Researcher: The site on this diguanylate cyclase from Hyphomicrobiales mixes greasy side chains with acidic and basic ones. How does a binder cover the former without leaving the latter short of water or a partner? We start from a 94-residue minibinder.

Target: MPSHLDPFAAALHEEERKRLGLSETEIVELATAFRRFGFWRLDLGSGLFFASREIFEIFGMPFTEGPMNLIEVTSKIHPEDLAILMETFERSSSQRLGYHNTYRVRQETGYKLVRSVAKYRDKPESDAGEIVGITYECLDSWQPVTFSDD

Starting binder: SDKKALVQKFKNVKDQVEDKMTDDQKKDLKKVTKLFDKLEKADDDDDDKVEKLLKQLRKGVRKLLGKGVLDFVQVFILLVGYTPKYRKRRARRQ

The predicted pose of the binder on its target:
């Protein structure tokens, strides 16, 4: 079988998805179920960060329309993790690579573990491009069964 | 231009926060300010000089962030996203 160097090779899985009778919507529903999960966009030309409601919840910030306050977001990240996040972001953006990080986000008591997966995306009308990504809370304990009762 | 906007963003943030910074943080800020002055004056077609300055600037602003001056986070993002003329010309030839 040919090897793939693209970690975002979703097209490789399209025929299998259709063969199994699953829509893209169903895959997203299943992949995001039972955890706090959000998505975001960072415009490299303007420096503005836009995020779904769940990202605000993850960072303990009240939801607002428009750009999210990056100073506040950054202040919620454990200082030891911030340096690695900035270096990874810089390298990924400069080399137009995808990346992932697991890092600590401050909450009322202590820290919780979150994971981001991101990739660079060109913008047709901009030289700078953008980073798009997802972020979700990592489960911090083993839970063998949970149901969507209600 | 993208360079003018980047330099102006840096100056605006600097003006907003310099009075609140520690002496150690101000020492690092002075180094970054000199580098931005050099970038502003640099010939955009001098690719080696521009790339060296951008590398030094990213390192310097990252150091400010690491010392807790998070006000510069958008400056860092803009620095990382900045596309010099050299890279624009090379991309168009492809």

Modeller: All the structures and binding effects we discuss come from a prediction model, not from laboratory testing. The binder meets the target mainly through its third and fourth helices and the loop between them. Each step changes the template, meaning the best binder so far, initially this one.

Researcher: The first step is V73L/I77Y, in helix 4. Val73 touches the target's Leu70 and Ile71, and Ile77 its Leu42, Leu44, Gly47 and Phe89.

Modeller: Computed binding goes down, so the template stays. Leu73 trades the target's Ile71 for Thr74, while Tyr77 reaches its Leu70 but loses Leu44 and Gly47. Binder Gln74 shifts its backbone hydrogen bond from Gly47 to Ser46. The larger side chains may disturb a close fit.

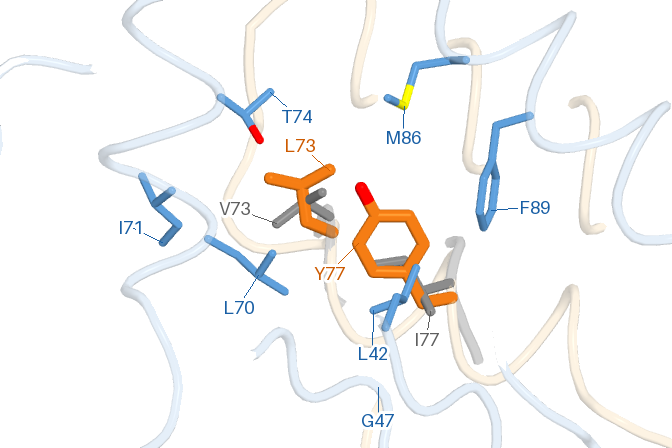
V73L/I77Y near target Leu42, Leu70 and Phe89, with old side chains gray, new ones orange and target residues blue. Here and below, any dashes link polar atoms that lie close in one sampled model; the description keeps to bonds found in a majority of the models.

Researcher: What about L70K/Q74E? The binder's own Leu70, in the loop, lies against target Thr74 and Ser75, and Gln74 hydrogen-bonds to the Gly47 backbone.

Modeller: The pair is predicted to diminish binding and is dropped. Lys70 keeps those contacts and adds target Leu82, but Glu74 only grazes Gly47. A carboxylate cannot donate a hydrogen bond as an amide can, which may explain the lost link.

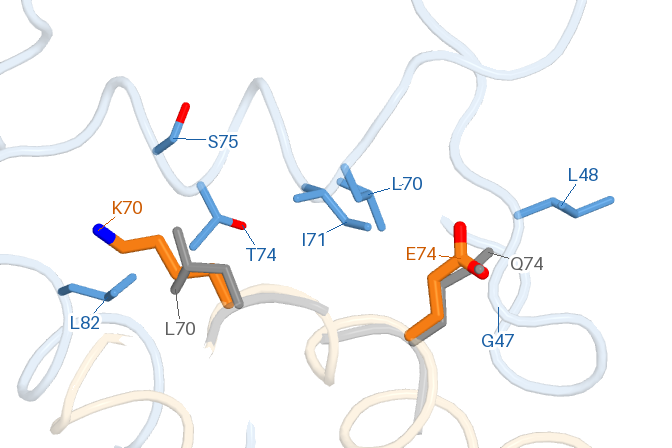
L70K/Q74E with target Gly47, Thr74, Ser75 and Leu82.

Researcher: And L70K/V80F? That loop leucine again, plus Val80 of helix 4, which rests on target Phe89 and Glu90.

Modeller: Computed binding goes down, and the template stands. Lys70 keeps the leucine's partners and Phe80 adds target Ser93, but binder Arg58 and Phe76 lose Glu90, including the arginine's salt bridge. The ring may crowd them out.

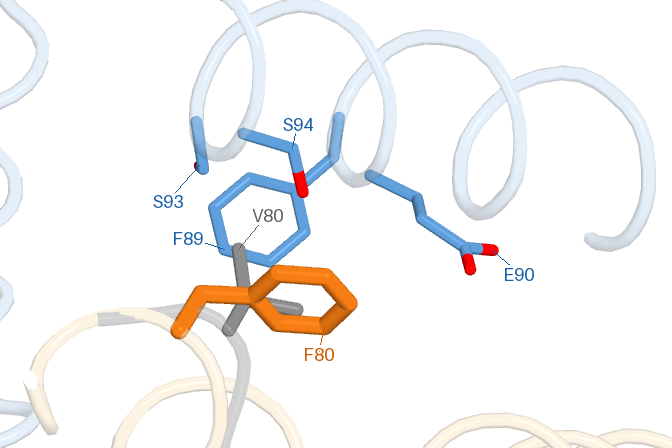
V80F beside target Phe89, Glu90 and Ser93.

Researcher: Next is R58Q/R62W, in helix 3. Both arginines form salt bridges with target Glu90, and Arg62 also touches Met86.

Modeller: This is predicted to diminish binding sharply, so it is discarded. Gln58 hardly reaches Glu90, Trp62 lies against target Glu87, and binder Thr83 loses a backbone hydrogen bond to Asp127. Leaving Glu90 without its positive partners is the likely cost.

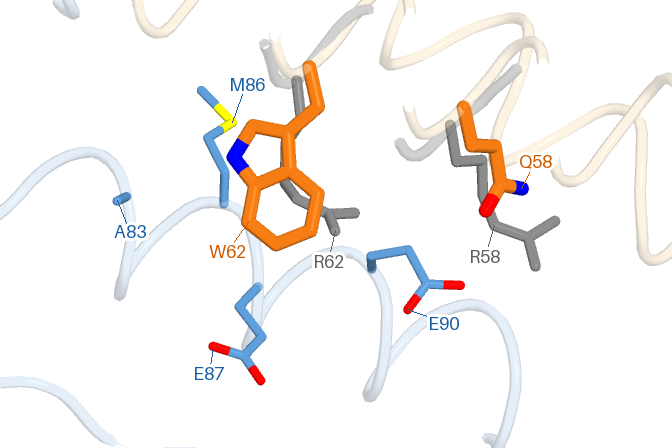
R58Q/R62W near target Met86, Glu87 and Glu90.

Researcher: How does L65Y/L70R fare? Leu65, in helix 3, touches target Met86, and the loop leucine touches Thr74 and Ser75.

Modeller: Computed binding goes down, and neither is kept. Tyr65 still meets Met86, and Arg70 reaches target Leu82 and hydrogen-bonds to the Thr74 backbone. However, binder Arg62 loses Met86, and Val73 loses the target's Leu70 and Ile71. The new bond apparently cannot repay that packing.

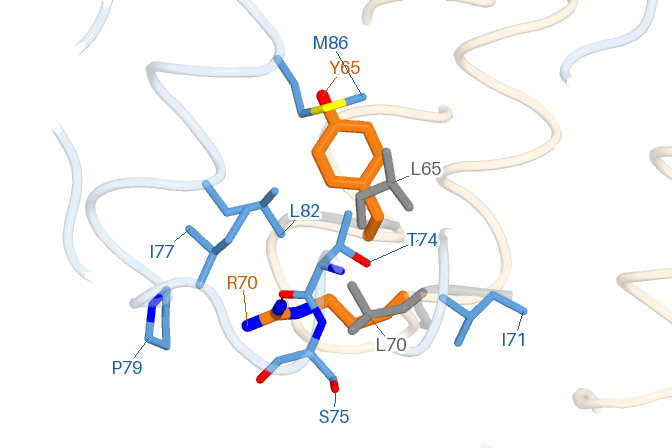
L65Y/L70R with target Thr74, Leu82 and Met86.

Researcher: Then L65K/K88Q? Leu65 covers target Met86, while Lys88, farther along in helix 4, forms a salt bridge with Asp127.

Modeller: The step is predicted to diminish binding, leaving the template as it is. Lys65 stays against Met86, but binder Arg62 leaves it, and Gln88 finds no lasting partner. Either the missing salt bridge or the charge beside a methionine could be responsible.

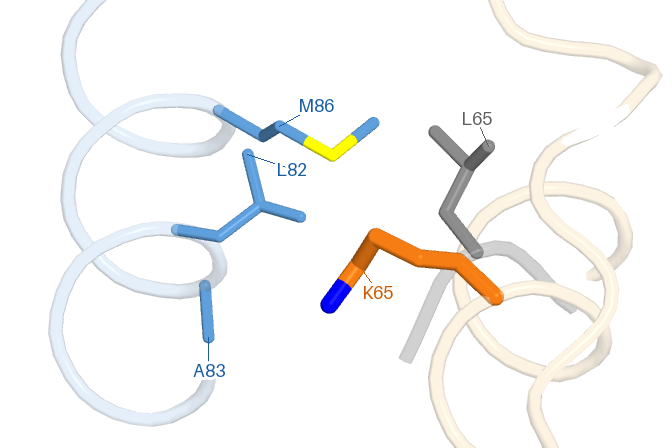
L65K near target Leu82, Ala83 and Met86.

Researcher: Consider L70V/V73M. The binder's Leu70 touches target Thr74 and Ser75, and its Val73 touches target Leu70 and Ile71.

Modeller: Computed binding goes down, so both are set aside. Val70 keeps only Thr74, and Met73 swings to target Thr74 and Met86. Giving up valine's aliphatic partners probably hurts.

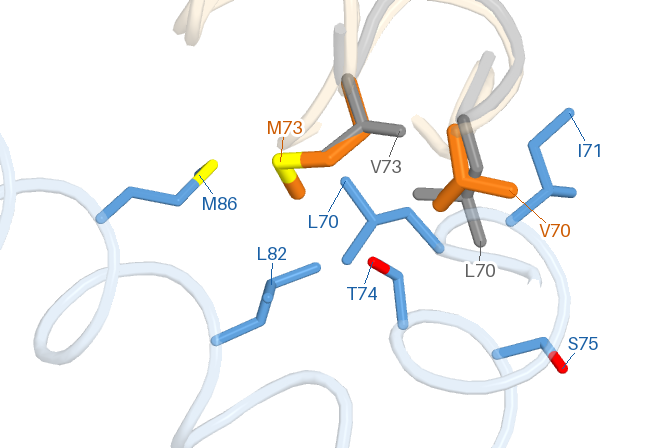
L70V/V73M among target Leu70, Ile71, Thr74 and Met86.

Researcher: And L70Q/V73M, replacing the same residues with the same starting contacts?

Modeller: Here computed binding goes down steeply, and the template holds. Gln70 touches only Thr74, while Met73 meets target Leu70, Thr74 and Met86. Only position 70 differs from the previous step, so alongside Met73, glutamine suits it less than valine, perhaps because its amide is partly shielded from water without gaining a bond.

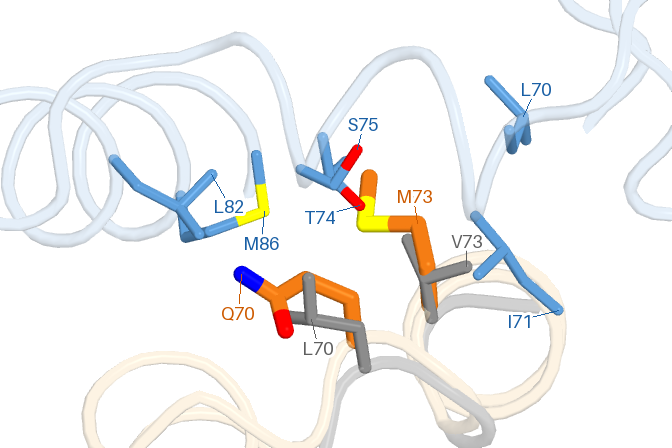
L70Q/V73M among target Leu70, Thr74 and Met86.

Researcher: What of L70I/I77Q? The loop leucine lies by target Thr74 and Ser75, and Ile77 amid Leu42, Leu44, Gly47 and Phe89.

Modeller: It is predicted to diminish binding and is not adopted. Ile70 adds target Ile71, but Gln77 retains only Leu42 and Phe89. A polar amide is probably a poor filler for that greasy hollow.

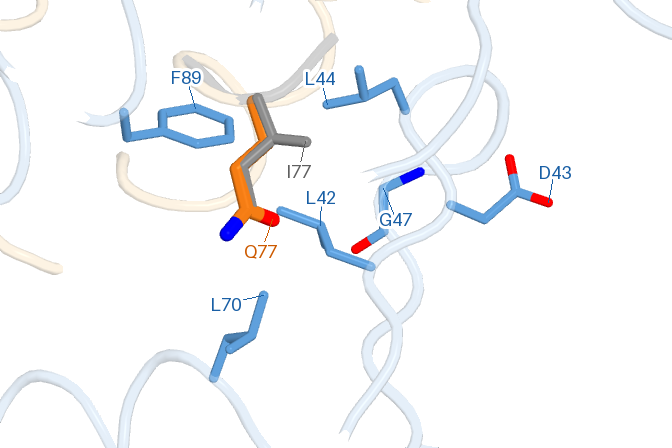
I77Q with target Leu42, Leu44, Gly47 and Phe89.

Researcher: Now D71E/L78I. Asp71, in the loop, just brushes target Ile71, and Leu78, in helix 4, touches Ser46 and Gly47.

Modeller: Computed binding goes up, and this becomes the template. Both new residues keep essentially the old contacts. Elsewhere, binder Tyr86 gains target Arg96 and Arg87 gains Asp127, while Thr83 loses its hydrogen bond and Lys88 its packing at Asp127. Helix 4 may settle differently, but the contacts offer no clear explanation.

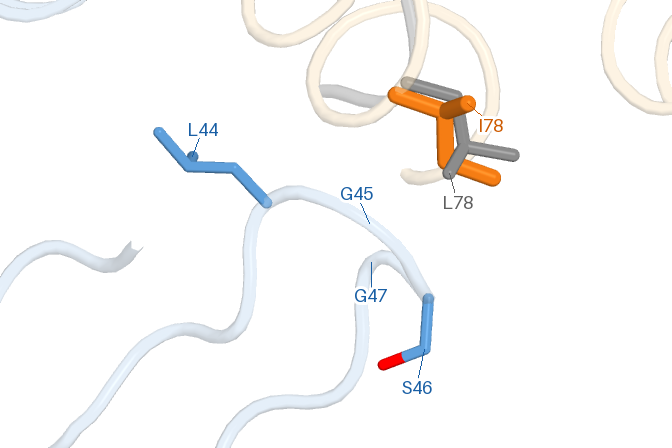
L78I beside target Leu44, Gly45, Ser46 and Gly47.

Researcher: What happens with E71F/F76L? Glu71 skims target Ile71, and Phe76, in helix 4, spans Met86, Phe89 and Glu90.

Modeller: The pair is predicted to diminish binding, so we keep the template. Phe71 still scarcely meets Ile71, Leu76 holds only Met86, and the recent contacts of binder Tyr86 and Arg87 vanish. Reduced coverage of the target helix may contribute, as may a ring left with little to bury against.

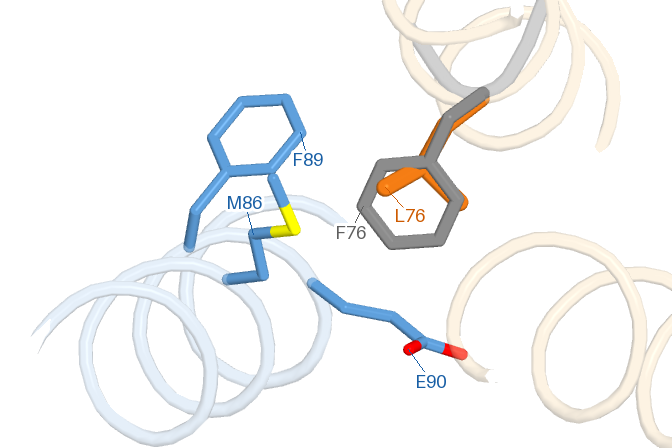
F76L facing target Met86, Phe89 and Glu90.

Researcher: And K11R/P84V? Neither Lys11, in helix 1, nor Pro84, in helix 4, has a consistent target contact.

Modeller: This step is predicted to boost binding, giving a new template. Arg11 stays out of the interface, but Val84 meets target Tyr120. Binder Lys88 now hydrogen-bonds to Tyr120 and touches Arg96, and Lys85 touches Asp127. Binder Tyr86 and Arg87 lose their contacts, and Asp2 no longer sits near the like-charged Asp127. Removing proline restores a backbone NH and plausibly lets the helix reseat, though that change is not isolated.

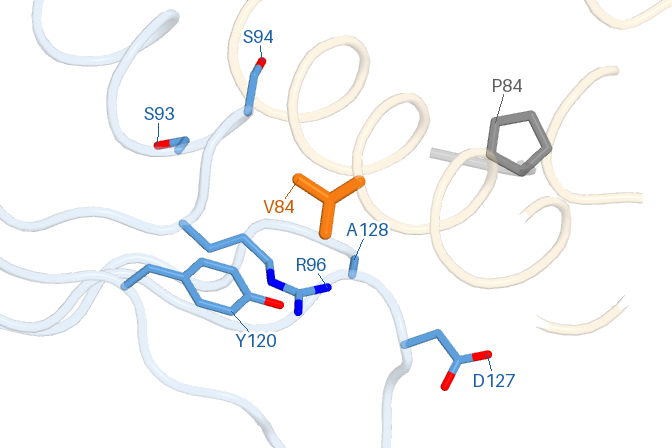
P84V near target Arg96, Tyr120 and Asp127, with the old binder overlaid on the new pose.

Researcher: How about L65I/I78V? Leu65 touches target Met86, and Ile78 touches Ser46 and Gly47.

Modeller: Computed binding is about level, so the template stays. Ile65 keeps Met86, while Val78 only skims the target loop from Leu44 to Gly47. Both positions seem to tolerate a similar aliphatic residue.

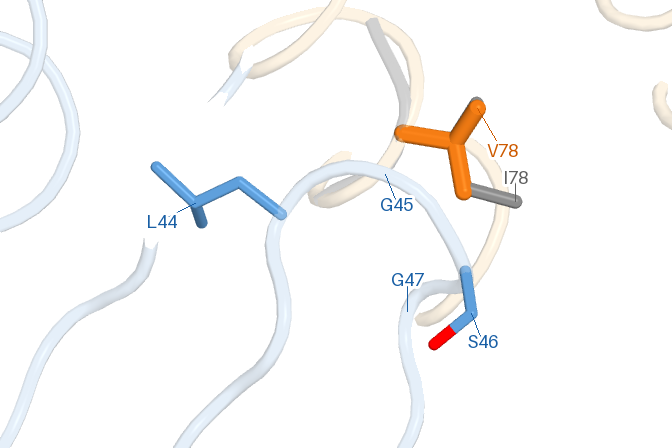
I78V beside target Leu44, Gly45, Ser46 and Gly47.

Researcher: Then L65K/I77M? Leu65 sits on target Met86, and Ile77 against Leu42, Leu44, Gly47 and Phe89.

Modeller: Computed binding goes down a long way, and both are discarded. Lys65 keeps Met86. Met77 also reaches it, but abandons Leu44 and Gly47, as tyrosine and glutamine did. That suggests isoleucine's branched shape matters beyond its greasiness, though the lysine may share the blame.

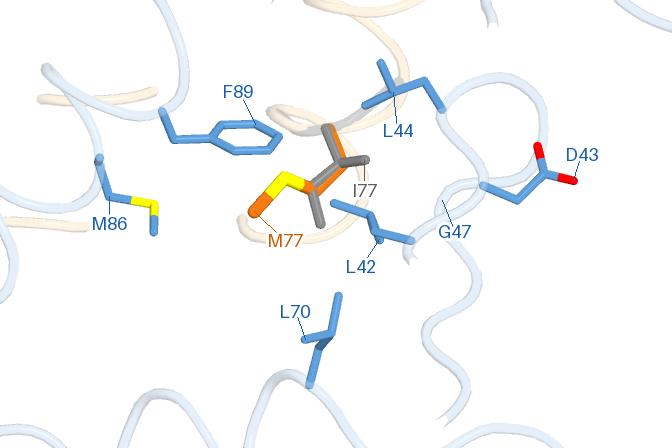
I77M among target Leu42, Leu44, Met86 and Phe89.

Researcher: What about G81M/V84W, in helix 4? Gly81 is in faint contact with target Leu44 and Ala128, and Val84 touches Tyr120.

Modeller: It is predicted to diminish binding greatly and is dropped. Met81 meets Leu44, and Trp84 moves to target Ser94 and Arg96. Meanwhile binder Ile77 loses Leu44 and Gly47, and Lys88 its bond to Tyr120. The added bulk probably props the helix away.

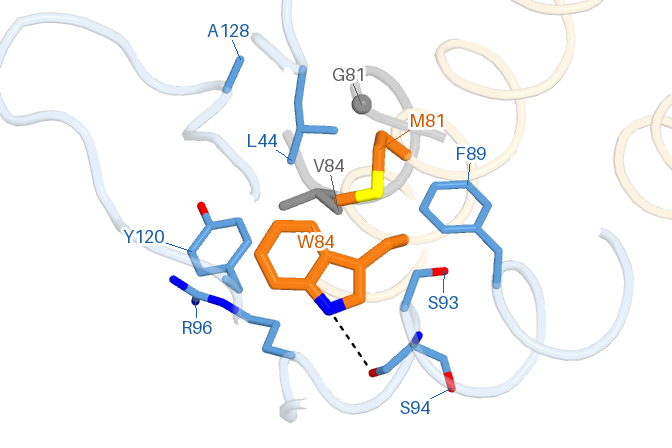
G81M/V84W with target Leu44, Ser94, Arg96 and Tyr120.

Researcher: And I78D/V80E? Ile78 lies along target Ser46 and Gly47, and Val80 along Phe89 and Glu90.

Modeller: Computed binding goes down heavily, so the template is unchanged. Asp78 hardly meets the loop. Glu80 hydrogen-bonds to target Ser93 but loses Phe89 and sits close to Glu90. Binder Gln74 loses packing with Gly47, and Ile77 with Leu44. Charge repulsion and lost nonpolar contact likely outweigh the new bond.

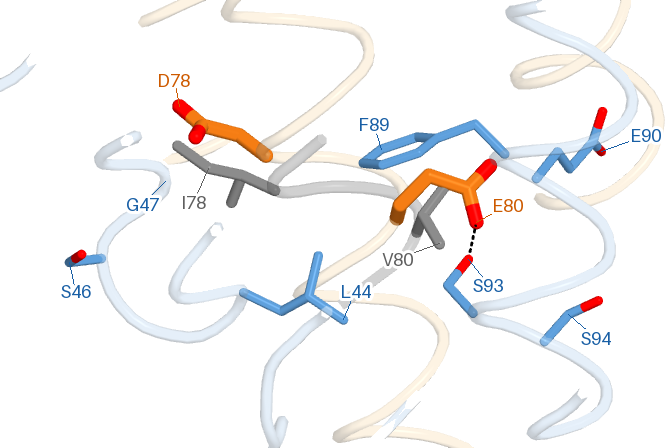
I78D/V80E near target Gly47, Phe89, Glu90 and Ser93.

Researcher: Next, F76M/K85A. Phe76 touches target Met86, Phe89 and Glu90, and Lys85, also in helix 4, touches Asp127 and Ala128.

Modeller: The step is predicted to boost binding and becomes the template. Met76 keeps Phe89 and Glu90, and Ala85 keeps Asp127. Binder Val80 gains target Ser93 and Ser94, and Arg58 gains Ser94, although Gln74 loses packing with Gly47. Slimmer side chains may allow a closer approach here, but neither change can be credited alone.

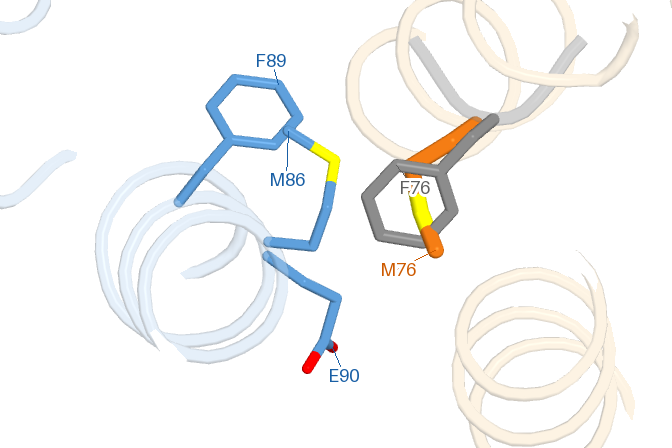
F76M facing target Met86, Phe89 and Glu90.

Researcher: And L70F/M76L? The binder's Leu70 now touches only target Ser75, and Met76 touches Phe89 and Glu90.

Modeller: Computed binding is essentially unchanged, and the template is retained. Phe70 reaches target Thr74, Ser75 and Leu82. Leu76 meets Met86 and Phe89 but leaves Glu90, which binder Arg62 now packs against. Gains and losses may cancel. Leucine keeps Phe89 this time, so its fit seems to depend on its surroundings.

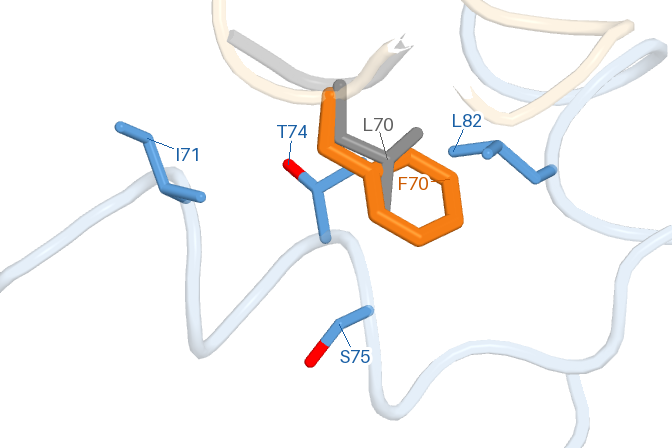
L70F beside target Thr74, Ser75 and Leu82.

Researcher: Which design comes out best overall?

Modeller: The one carrying K11R/D71E/F76M/L78I/P84V/K85A. Its predicted binding is far above the starting design's, and its interface is modelled with confidence.

Final binder: SDKKALVQKFRNVKDQVEDKMTDDQKKDLKKVTKLFDKLEKADDDDDDKVEKLLKQLRKGVRKLLGKGVLEFVQVMIILVGYTVAYRKRRARRQ

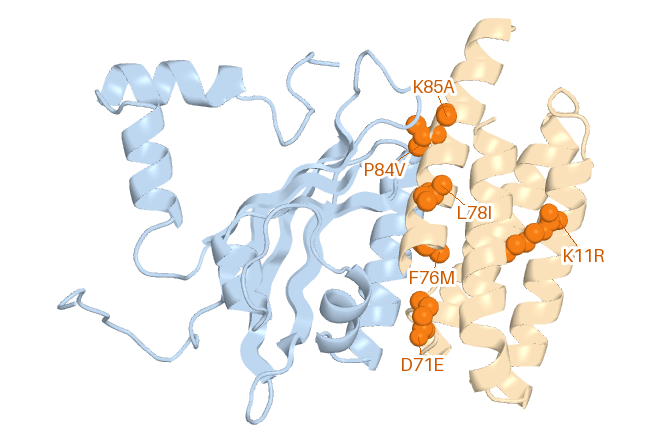
The whole final complex, with the target pale blue, the binder pale orange and side chains that differ from the start as orange spheres.

Researcher: So what does this target want from a binder?

Modeller: The predictions favor a close-fitting nonpolar face on helix 4. Binder Ile77 fills the hollow by target Leu42, Leu44, Gly47 and Phe89, Val73 meets the target's Leu70 and Ile71, and Met76 and Val80 cover Phe89. Aliphatic residues suit binder positions 65 and 78, leucine or possibly phenylalanine suits 70, and small residues suit 81, 84 and 85, with Val84 against target Tyr120.

Around that face, they favor matched polar partners: binder Arg58 and Arg62 for target Glu90, Gln74 for the Gly47 backbone, Lys88 for Tyr120 and Asp122, and Arg92 for Asp127.

They argue against removing the arginine pair, adding bulk at 80, 81 or 84, putting acids at 74, 78 or 80, and making 65, 70 or 77 polar. Since the changes come in pairs, these preferences are inferences, but extra contacts often fail to help when they displace established ones.